# Design review: a nanobody against a Ferrimonas polyhydroxyalkanoic acid system protein

The starting design is a 116-residue nanobody (VHH) against a polyhydroxyalkanoic acid system protein from Ferrimonas, possibly one domain of it.

Target sequence: MASIYIERLHQLEPQQLQTMVRDVAENLEQEYQLRFKFDGDDIQFRRSGARGELRALSDKVIISMELSMLFRPLAGSIHRAIEQRLDQLLD

Starting design: QLQLVESGGGLVQAGGSMRLSCAASGSVSGYVVGWHRQAPGKQRELVAAIFSRFTGYDDSVKGRFTISRDNTKNTVYLQMNSLKVEDTAVYYCARNGDDDDDKLYWGQGTQVTVSS

Predicted structure:
């Protein structure tokens, strides 16, 4: 069960979706030091104390993350920041 | 090996203020650092954490405590204002590891005693 779950609908064409997904992954790596690896069209994220995935579907994007105890008081702020960035990239 | 040393604790009257320091022998930039406390007979509880631009607090200390970081000194602070008797505890800082290691590194603790 993930401590962060974000789901957003989109109408991006496949190439646009691929670009957006890479932009999200690079932002998460830069801001949160989450190393990423593509698993097909999806992304797996990992760092000490956090792991997650981005699922890139034809009509939606799902970001889910599990966070360790030290991140717990930060989870709400991180959730909102990721939501804001994803909404920016989908506009 | 990473060492964390807390300082700044002591005796303070209720309503007073105190600033704790957590000096690290290595970097704190890019890591999660948390302040925990443990009162006698109670479980250790996380009261504040800092990571990147994010800070977070347990509800019991919101608005009264502020966590901050000075990366040039490898030090994390906890500013405690409007102290209450129930804030009496040993305060510990902890930092996460560098890679896929989920190990936490702890300091020795510093005693904070709030008298009425």
């Amino acid at each position: 069960m993930a401590s962060i779950y974000i789901e957003r609908l989109h109408q991006l064409e496949p190439q646009q979706l691929q670009t957006m997904v890479r932009d999200v992954a690079e932002n998460l790596e830069q801001e949160y030091q989450l190393r990423f690896k593509f698993d097909g069209d999806d992304i797996q994220f990992r760092r000490s104390g956090a792991r997650g995935e981005l699922r890139a579907l034809s009509d939606k994007v799902i970001i889910s993350m599990e966070l360790s105890m030290l991140f717990r008081p930060l989870a709400g702020s991180i959730h909102r920041a990721i939501e804001q960035r994803l909404d920016q990239l989908l506009d | 090996q990473l060492q964390l040393v807390e300082s700044g604790g002591g005796l303070v009257q209720a309503g007073g203020s105190m600033r704790l320091s957590c000096a690290a022998s290595g970097s704190v930039s890019g890591y999660v650092v948390g302040w925990h406390r443990q009162a006698p007979g109670k479980q250790r509880e996380l009261v504040a954490a800092i990571f990147s631009r994010f800070t977070g607090y347990d509800d019991s200390v919101k608005g009264r405590f502020t966590i901050s970081r000075d990366n040039t000194k490898n030090t994390v602070y906890l500013q405690m204002n409007s102290l209450k008797v129930e804030d009496t505890a040993v305060y510990y800082c902890a930092r996460n590891g560098d890679d896929d290691d989920d190990k936490l590194y702890w300091g020795q603790g510093t005693q904070v005693t709030v008298s009425s």

Every structure and binding outcome here is computed, not measured. Numbering runs sequentially along each chain, without an antibody scheme.

The binder sits across two kinds of surface. On a largely hydrophobic patch, its Val32, Leu46 and Ala49 together cover target Leu70, Phe71, Pro73 and Leu74. In CDR2, Phe51 lies against target Tyr32, Arg47 and Phe71, Phe54 meets target Tyr32, Ser77, Ile78 and Ala81, and Arg53 pairs with target Glu31. CDR3 takes a polar, basic surface, where Asp100 forms salt bridges with target Arg35 and Arg46, and Asn96 and Asp101 hydrogen-bond to target Ser48.

## Thr55 to Met

Thr55 to Met appears inconsequential for predicted binding. This CDR2 threonine only grazes target Leu74 and Ser77, and methionine only grazes Leu74, so the added hydrophobic surface probably finds little to cover. The starting design remains the running best.

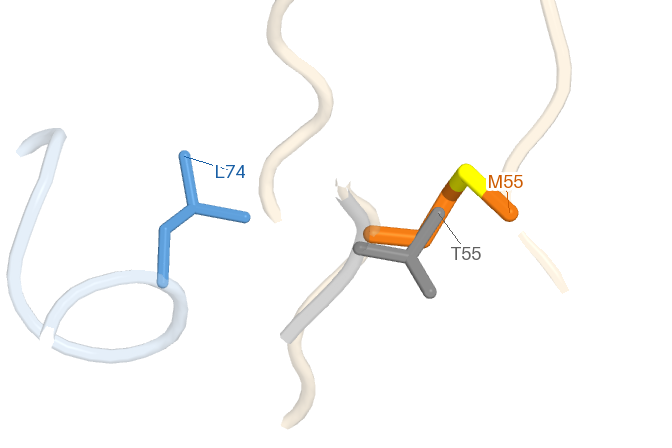
Thr55 to Met beside target Leu74, with the old side chain gray, the new one orange and the target blue. Here and below, any dashes link polar atoms that lie close in one sampled model; the text counts only contacts that most of the models share.

## Val32 to Ile and Asp99 to Thr

Together, Val32 to Ile and Asp99 to Thr decrease the binder's predicted affinity. In CDR1, isoleucine covers the same target Leu70 and Phe71 as valine. In CDR3, Asp99 skims target Arg47 and Ser48, while threonine gains a backbone hydrogen bond to Ser48. Extra bulk or lost charge could be responsible, but the contacts do not settle it. Neither mutation is kept.

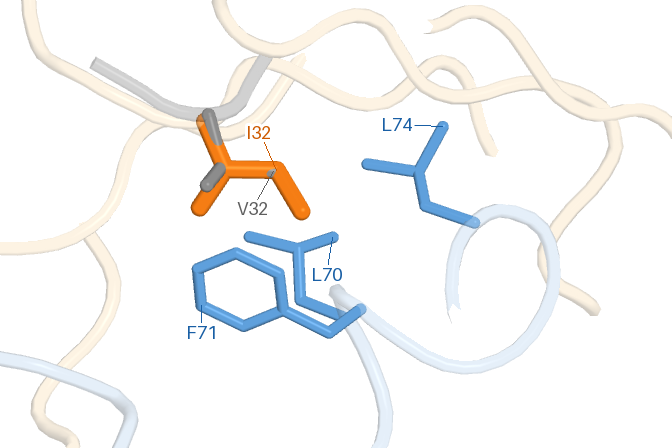
Val32 to Ile, with target Leu70, Phe71 and Leu74.

## Gly56 to Leu and Asp99 to Leu

The mutant with Gly56 to Leu and Asp99 to Leu is expected to bind far more weakly than the running best. Gly56 in CDR2 lightly touches target Pro73 and Leu74, as Asp99 does target Arg47 and Ser48. The mutant cannot be placed reliably, so its contacts are unknown and neither leucine can be singled out. Both are dropped.

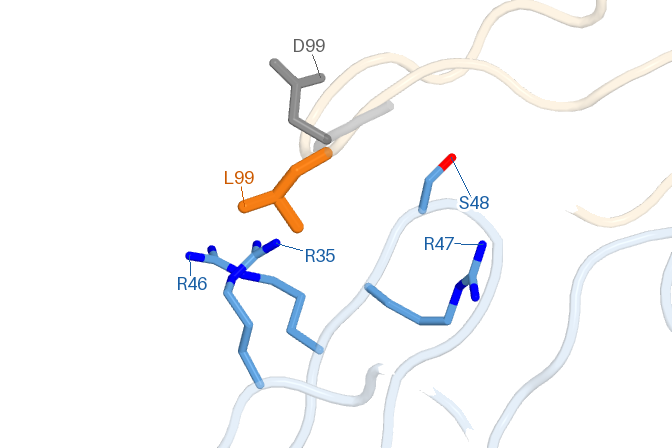
Asp99 to Leu, laid onto the earlier design's pose, with target Arg35, Arg46, Arg47 and Ser48.

## Phe54 to Trp

Carrying Phe54 to Trp, the binder is predicted to bind far worse than the running best. Phenylalanine rests on the target's helical residues Tyr32, Ser77, Ile78 and Ala81, whereas tryptophan yields no dependable pose. The larger ring may not fit this site, and Phe54 stays.

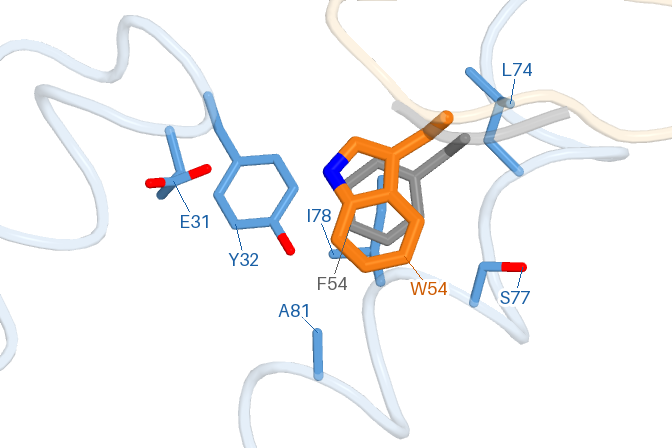
Phe54 to Trp among target Tyr32, Ser77, Ile78 and Ala81.

## Gly30 to Gln

Relative to the running best, Gly30 to Gln raises predicted affinity. The CDR1 glycine has only marginal contact with target Gln33 and Arg47, while glutamine makes a backbone hydrogen bond to Arg47. Replacing a flexible glycine may help settle the loop against the target. This mutant becomes the running best.

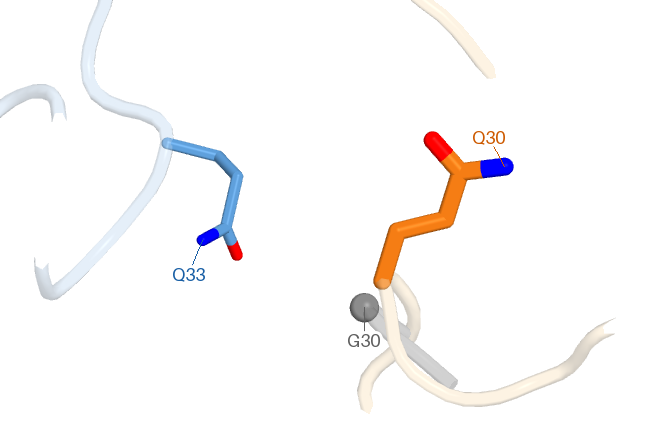
Gly30 to Gln beside target Gln33.

## Gly97 to Asp

Gly97 to Asp appears strongly detrimental to modelled binding. Either residue makes a backbone hydrogen bond to target Ser48, but the contacts further along CDR3 change. Binder Asp99 and Asp101 lose backbone bonds to Ser48 and Asp100 loses its salt bridge to target Arg35, while Asp101 gains a bond to the backbone of target Gly49. In this setting, aspartate seems to disturb the loop's polar network, and it is not kept.

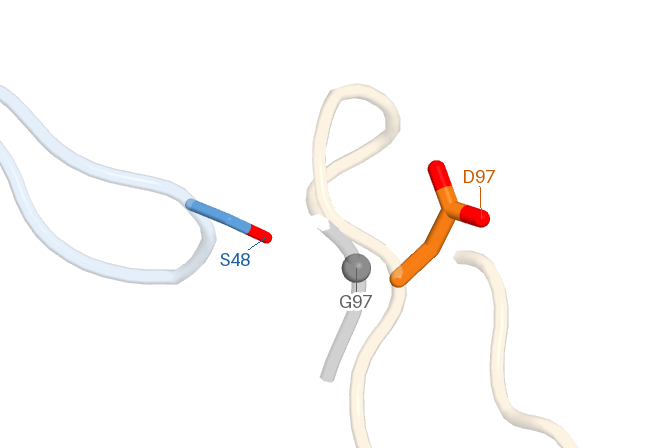
Gly97 to Asp beside target Ser48.

## Val32 to Ala

Changing Val32 to Ala increases the binder's computed affinity. Alanine still contacts target Leu70 and Phe71, and its smaller size may let the surfaces seat differently. Binder Phe54 now reaches target Leu74, and binder Leu104 reaches target Met69. In exchange, binder Ala49 leaves Leu74, Phe51 leaves target Arg47, and Asn96 loses its bond to the target's Ser48 backbone. Ala32 joins Gln30 in the running best.

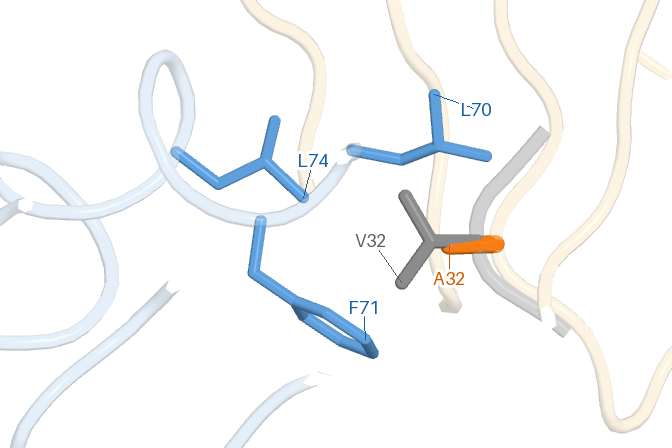
Val32 to Ala, with target Leu70, Phe71 and Leu74.

## Gly97 to Asp alongside Ala32

On this background, the Gly97 to Asp mutant is expected to show far weaker binding than the running best. Glycine's backbone hydrogen bond to target Ser48 gives way to a glancing contact. Binder Asp99 again loses its backbone bond to Ser48, and Asp100 loses both its salt bridge to target Arg35 and its packing against target Arg46. A new contact between binder Phe51 and target Leu74 apparently cannot compensate, and the running best is unchanged.

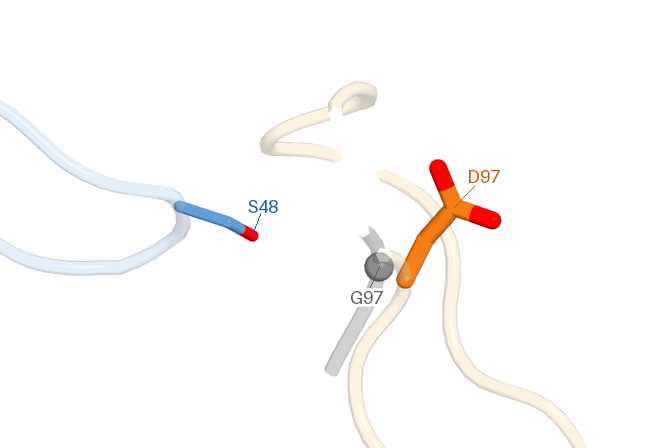
Gly97 to Asp, shown with target Ser48.

## Ala32 to Phe and Asp100 to Glu

With Ala32 to Phe and Asp100 to Glu, the binder is predicted to bind far worse than the running best. Glutamate preserves the salt bridges to target Arg35 and Arg46. Phe32 keeps target Phe71 but trades Leu70 for Arg47 and Leu74. Despite some gains nearby, binder Phe51, Phe54 and Leu104 lose target Phe71, Leu74 and Met69, respectively. Crowding by the new ring is plausible, though neither mutation is tested alone. Both are dropped.

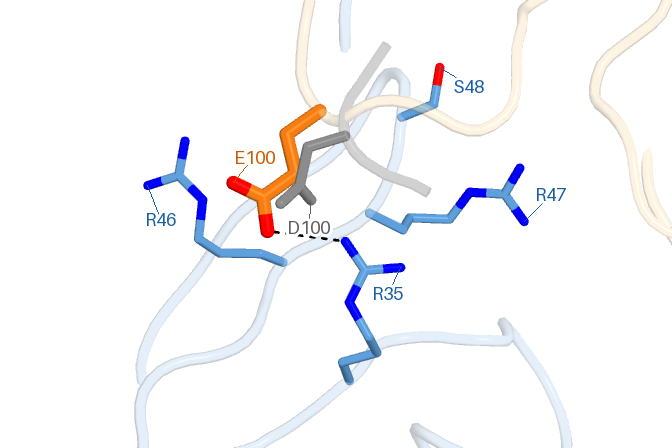
Asp100 to Glu, with target Arg35, Arg46, Arg47 and Ser48.

## Asp99 to Ser

Asp99 to Ser keeps predicted affinity at about the level of the running best. By this stage Asp99 has a salt bridge to target Arg35 and a backbone-to-backbone hydrogen bond with target Ser48. Serine retains only the latter, suggesting that this salt bridge adds little. Asp99 stays.

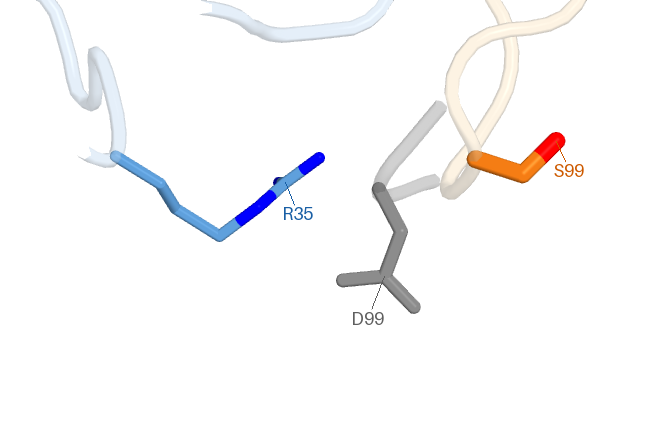
Asp99 to Ser beside target Arg35.

## Asn96 to Leu and Gly97 to Asp

Asn96 to Leu with Gly97 to Asp appears beneficial to predicted binding. Asn96 rests only on target Ser48, whereas leucine also reaches Met69, Leu70 and Phe71, a hydrophobic loop that suits its side chain. Position 97 moves its backbone hydrogen bond from target Ser48 to Arg47. Binder Gln30 and Phe51 pick up target Gln33, and Ala49 picks up target Leu70, while the Asp99 salt bridge and Leu104's contact with target Met69 disappear.

Since Asp97 alone fares badly on the same background, Leu96 probably drives the gain, directly or by accommodating the aspartate. Both enter the running best.

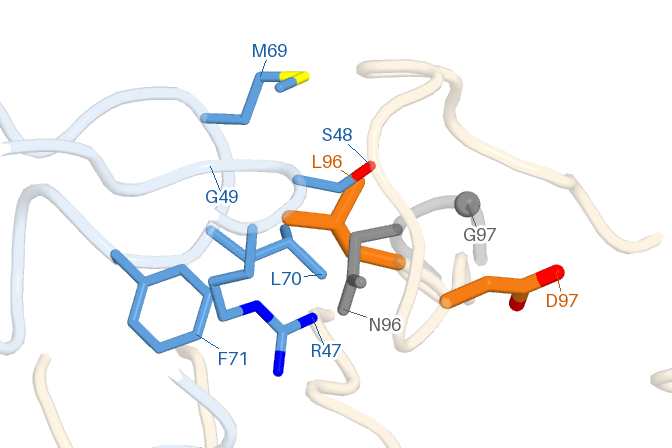
Asn96 to Leu and Gly97 to Asp, with target Arg47, Ser48, Met69, Leu70 and Phe71.

## Gly56 to Glu

Changing Gly56 to Glu sharply decreases the binder's modelled affinity. Glycine skirts target Pro73 and Leu74, while glutamate presses against Pro73. Binder Leu46 and Ala49 both lose target Leu70, with Ala49 moving to Leu74. A charged side chain probably suits this nonpolar surface poorly, and any bulk here may displace its neighbours. Gly56 stays.

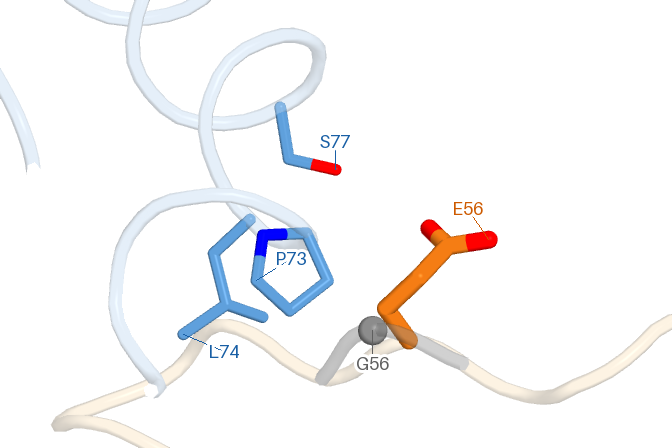
Gly56 to Glu, with target Pro73, Leu74 and Ser77.

## Val33 to Met and Phe51 to Leu

The mutant with Val33 to Met and Phe51 to Leu is expected to bind much more weakly than the running best. Binder position 33 hardly reaches target Leu70 with either residue. Leu51 keeps target Phe71 and adds Leu74, but gives up Tyr32 and Gln33, and binder Gln30 and Asp98 also lose Gln33. The missing ring is the likelier cause, although it is not isolated. Neither mutation is kept.

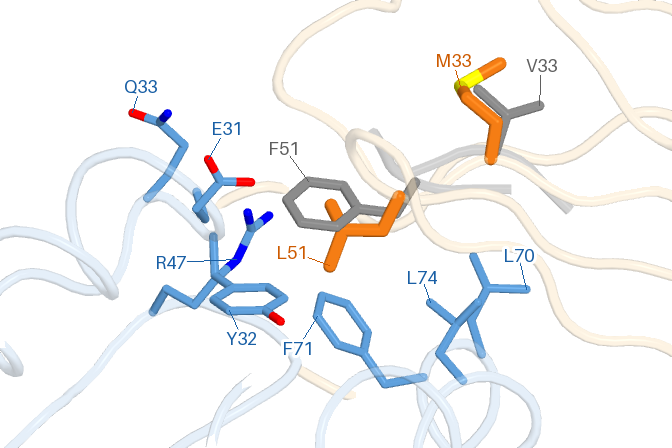
Phe51 to Leu and Val33 to Met, with target Tyr32, Gln33, Leu70, Phe71 and Leu74.

## Gln30 to Gly and Phe51 to Leu

Carrying Gln30 to Gly and Phe51 to Leu, the binder is predicted to bind far worse than the running best. The pose shifts, and position 30 moves its backbone bond from target Gln33 to Arg47. Leu51 contacts only target Leu74 in place of Tyr32, Gln33 and Phe71, and binder Ala32 and Ala49 lose target Leu70. This again suggests a need for the ring, but undoing the earlier glutamine gain may contribute. Both mutations are dropped.

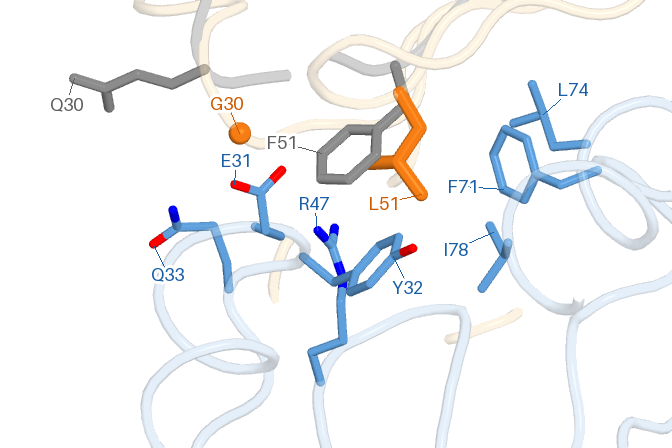
Phe51 to Leu and Gln30 to Gly, with target Tyr32, Gln33, Arg47, Phe71 and Leu74.

## Tyr57 to Arg

Against the running best, Tyr57 to Arg leaves computed affinity near baseline. Both side chains merely brush target Pro73, so this CDR2 position seems too peripheral for the new charge to matter. Tyr57 stays.

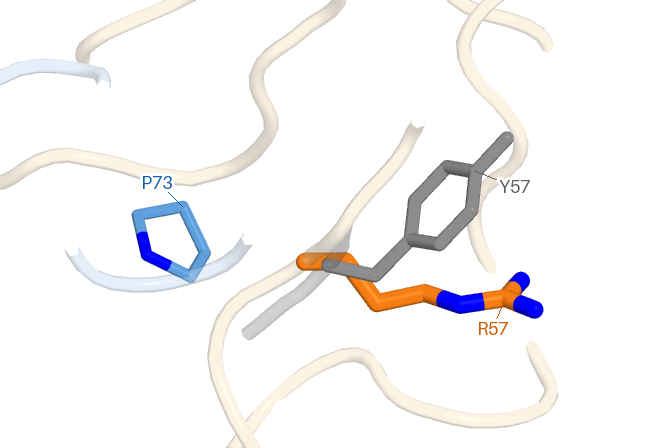
Tyr57 to Arg beside target Pro73.

## Gln30 to Trp

Gln30 to Trp appears to matter little for predicted binding. The backbone hydrogen bond to target Gln33 survives, while binder Asp98 swaps its salt bridge with target Arg35 for a backbone bond. Similar results from such different side chains suggest that position 30 works mainly through its backbone. Gln30 stays.

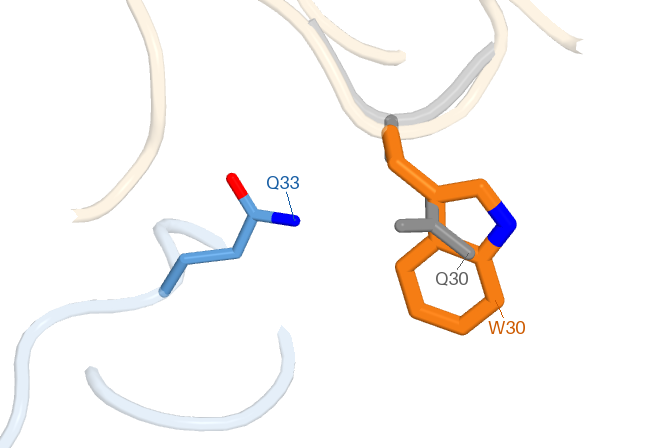
Gln30 to Trp beside target Gln33.

## Asp102 to Val

Changing Asp102 to Val decreases the binder's predicted affinity. This CDR3 aspartate hydrogen-bonds to target Ser48 and Gly49, forms a salt bridge with Arg51 and lies against Met69. Valine retains only the Met69 contact, and binder Asp99 also loses hydrogen bonds to Ser48. The carboxylate probably anchors this stretch of the loop in a way a nonpolar group cannot, and Asp102 stays.

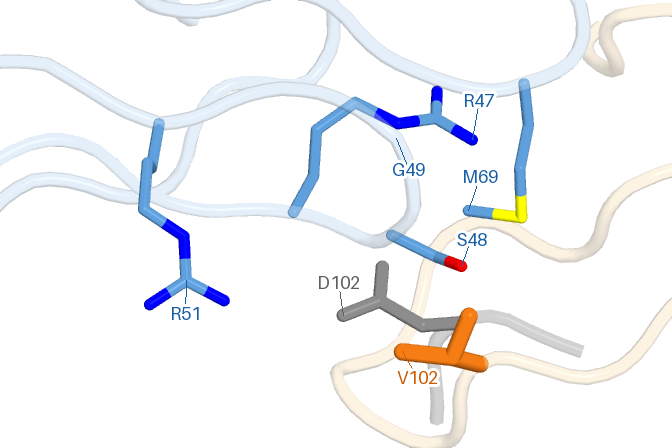
Asp102 to Val, with target Ser48, Gly49, Arg51 and Met69.

## The final design and what the target wants

The overall best combines Gly30 to Gln, Val32 to Ala, Asn96 to Leu and Gly97 to Asp. It is predicted to bind far better than the starting design, with a confidently modelled interface.

Final design: QLQLVESGGGLVQAGGSMRLSCAASGSVSQYAVGWHRQAPGKQRELVAAIFSRFTGYDDSVKGRFTISRDNTKNTVYLQMNSLKVEDTAVYYCARLDDDDDDKLYWGQGTQVTVSS

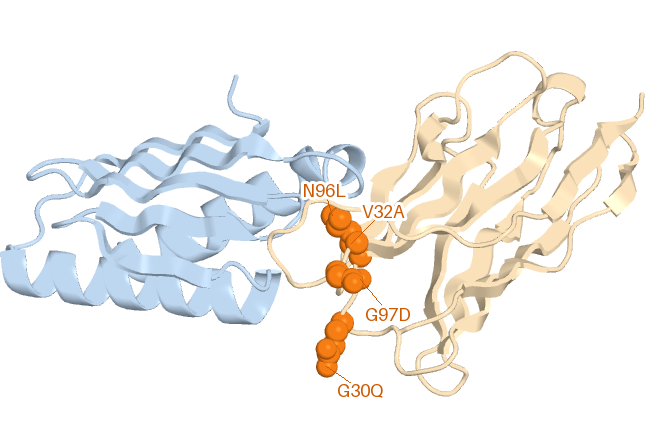
The whole final complex, with the target pale blue, the binder pale orange and side chains that differ from the start as orange spheres.

The predictions favor closely fitted nonpolar side chains over target Met69, Leu70, Phe71 and Pro73. That means a small residue at binder position 32 and leucine at 96, supported by Leu46, Ala49 and Leu104. They also favor phenylalanine at binder positions 51 and 54, both against target Tyr32, although the evidence for 51 comes only from double mutants.

On the polar side, they favor an acidic CDR3. Binder Asp98, Asp100 and Asp102 between them pair with target Arg35, Arg46 and Arg51, while hydrogen bonds converge on target Ser48. Serine serves about as well as aspartate at binder position 99, and aspartate at 97 is favored only in the company of Leu96. Position 30 does better with glutamine than glycine and also accepts tryptophan, while the mutations tried at 55 and 57 make little difference.

The predictions argue against tryptophan at binder position 54, valine at 102, and Asp97 next to Asn96. They also suggest leaving Gly56 alone and avoiding bulk at 32, with the caveat that only glutamate at 56 and alanine at 32 are tested singly.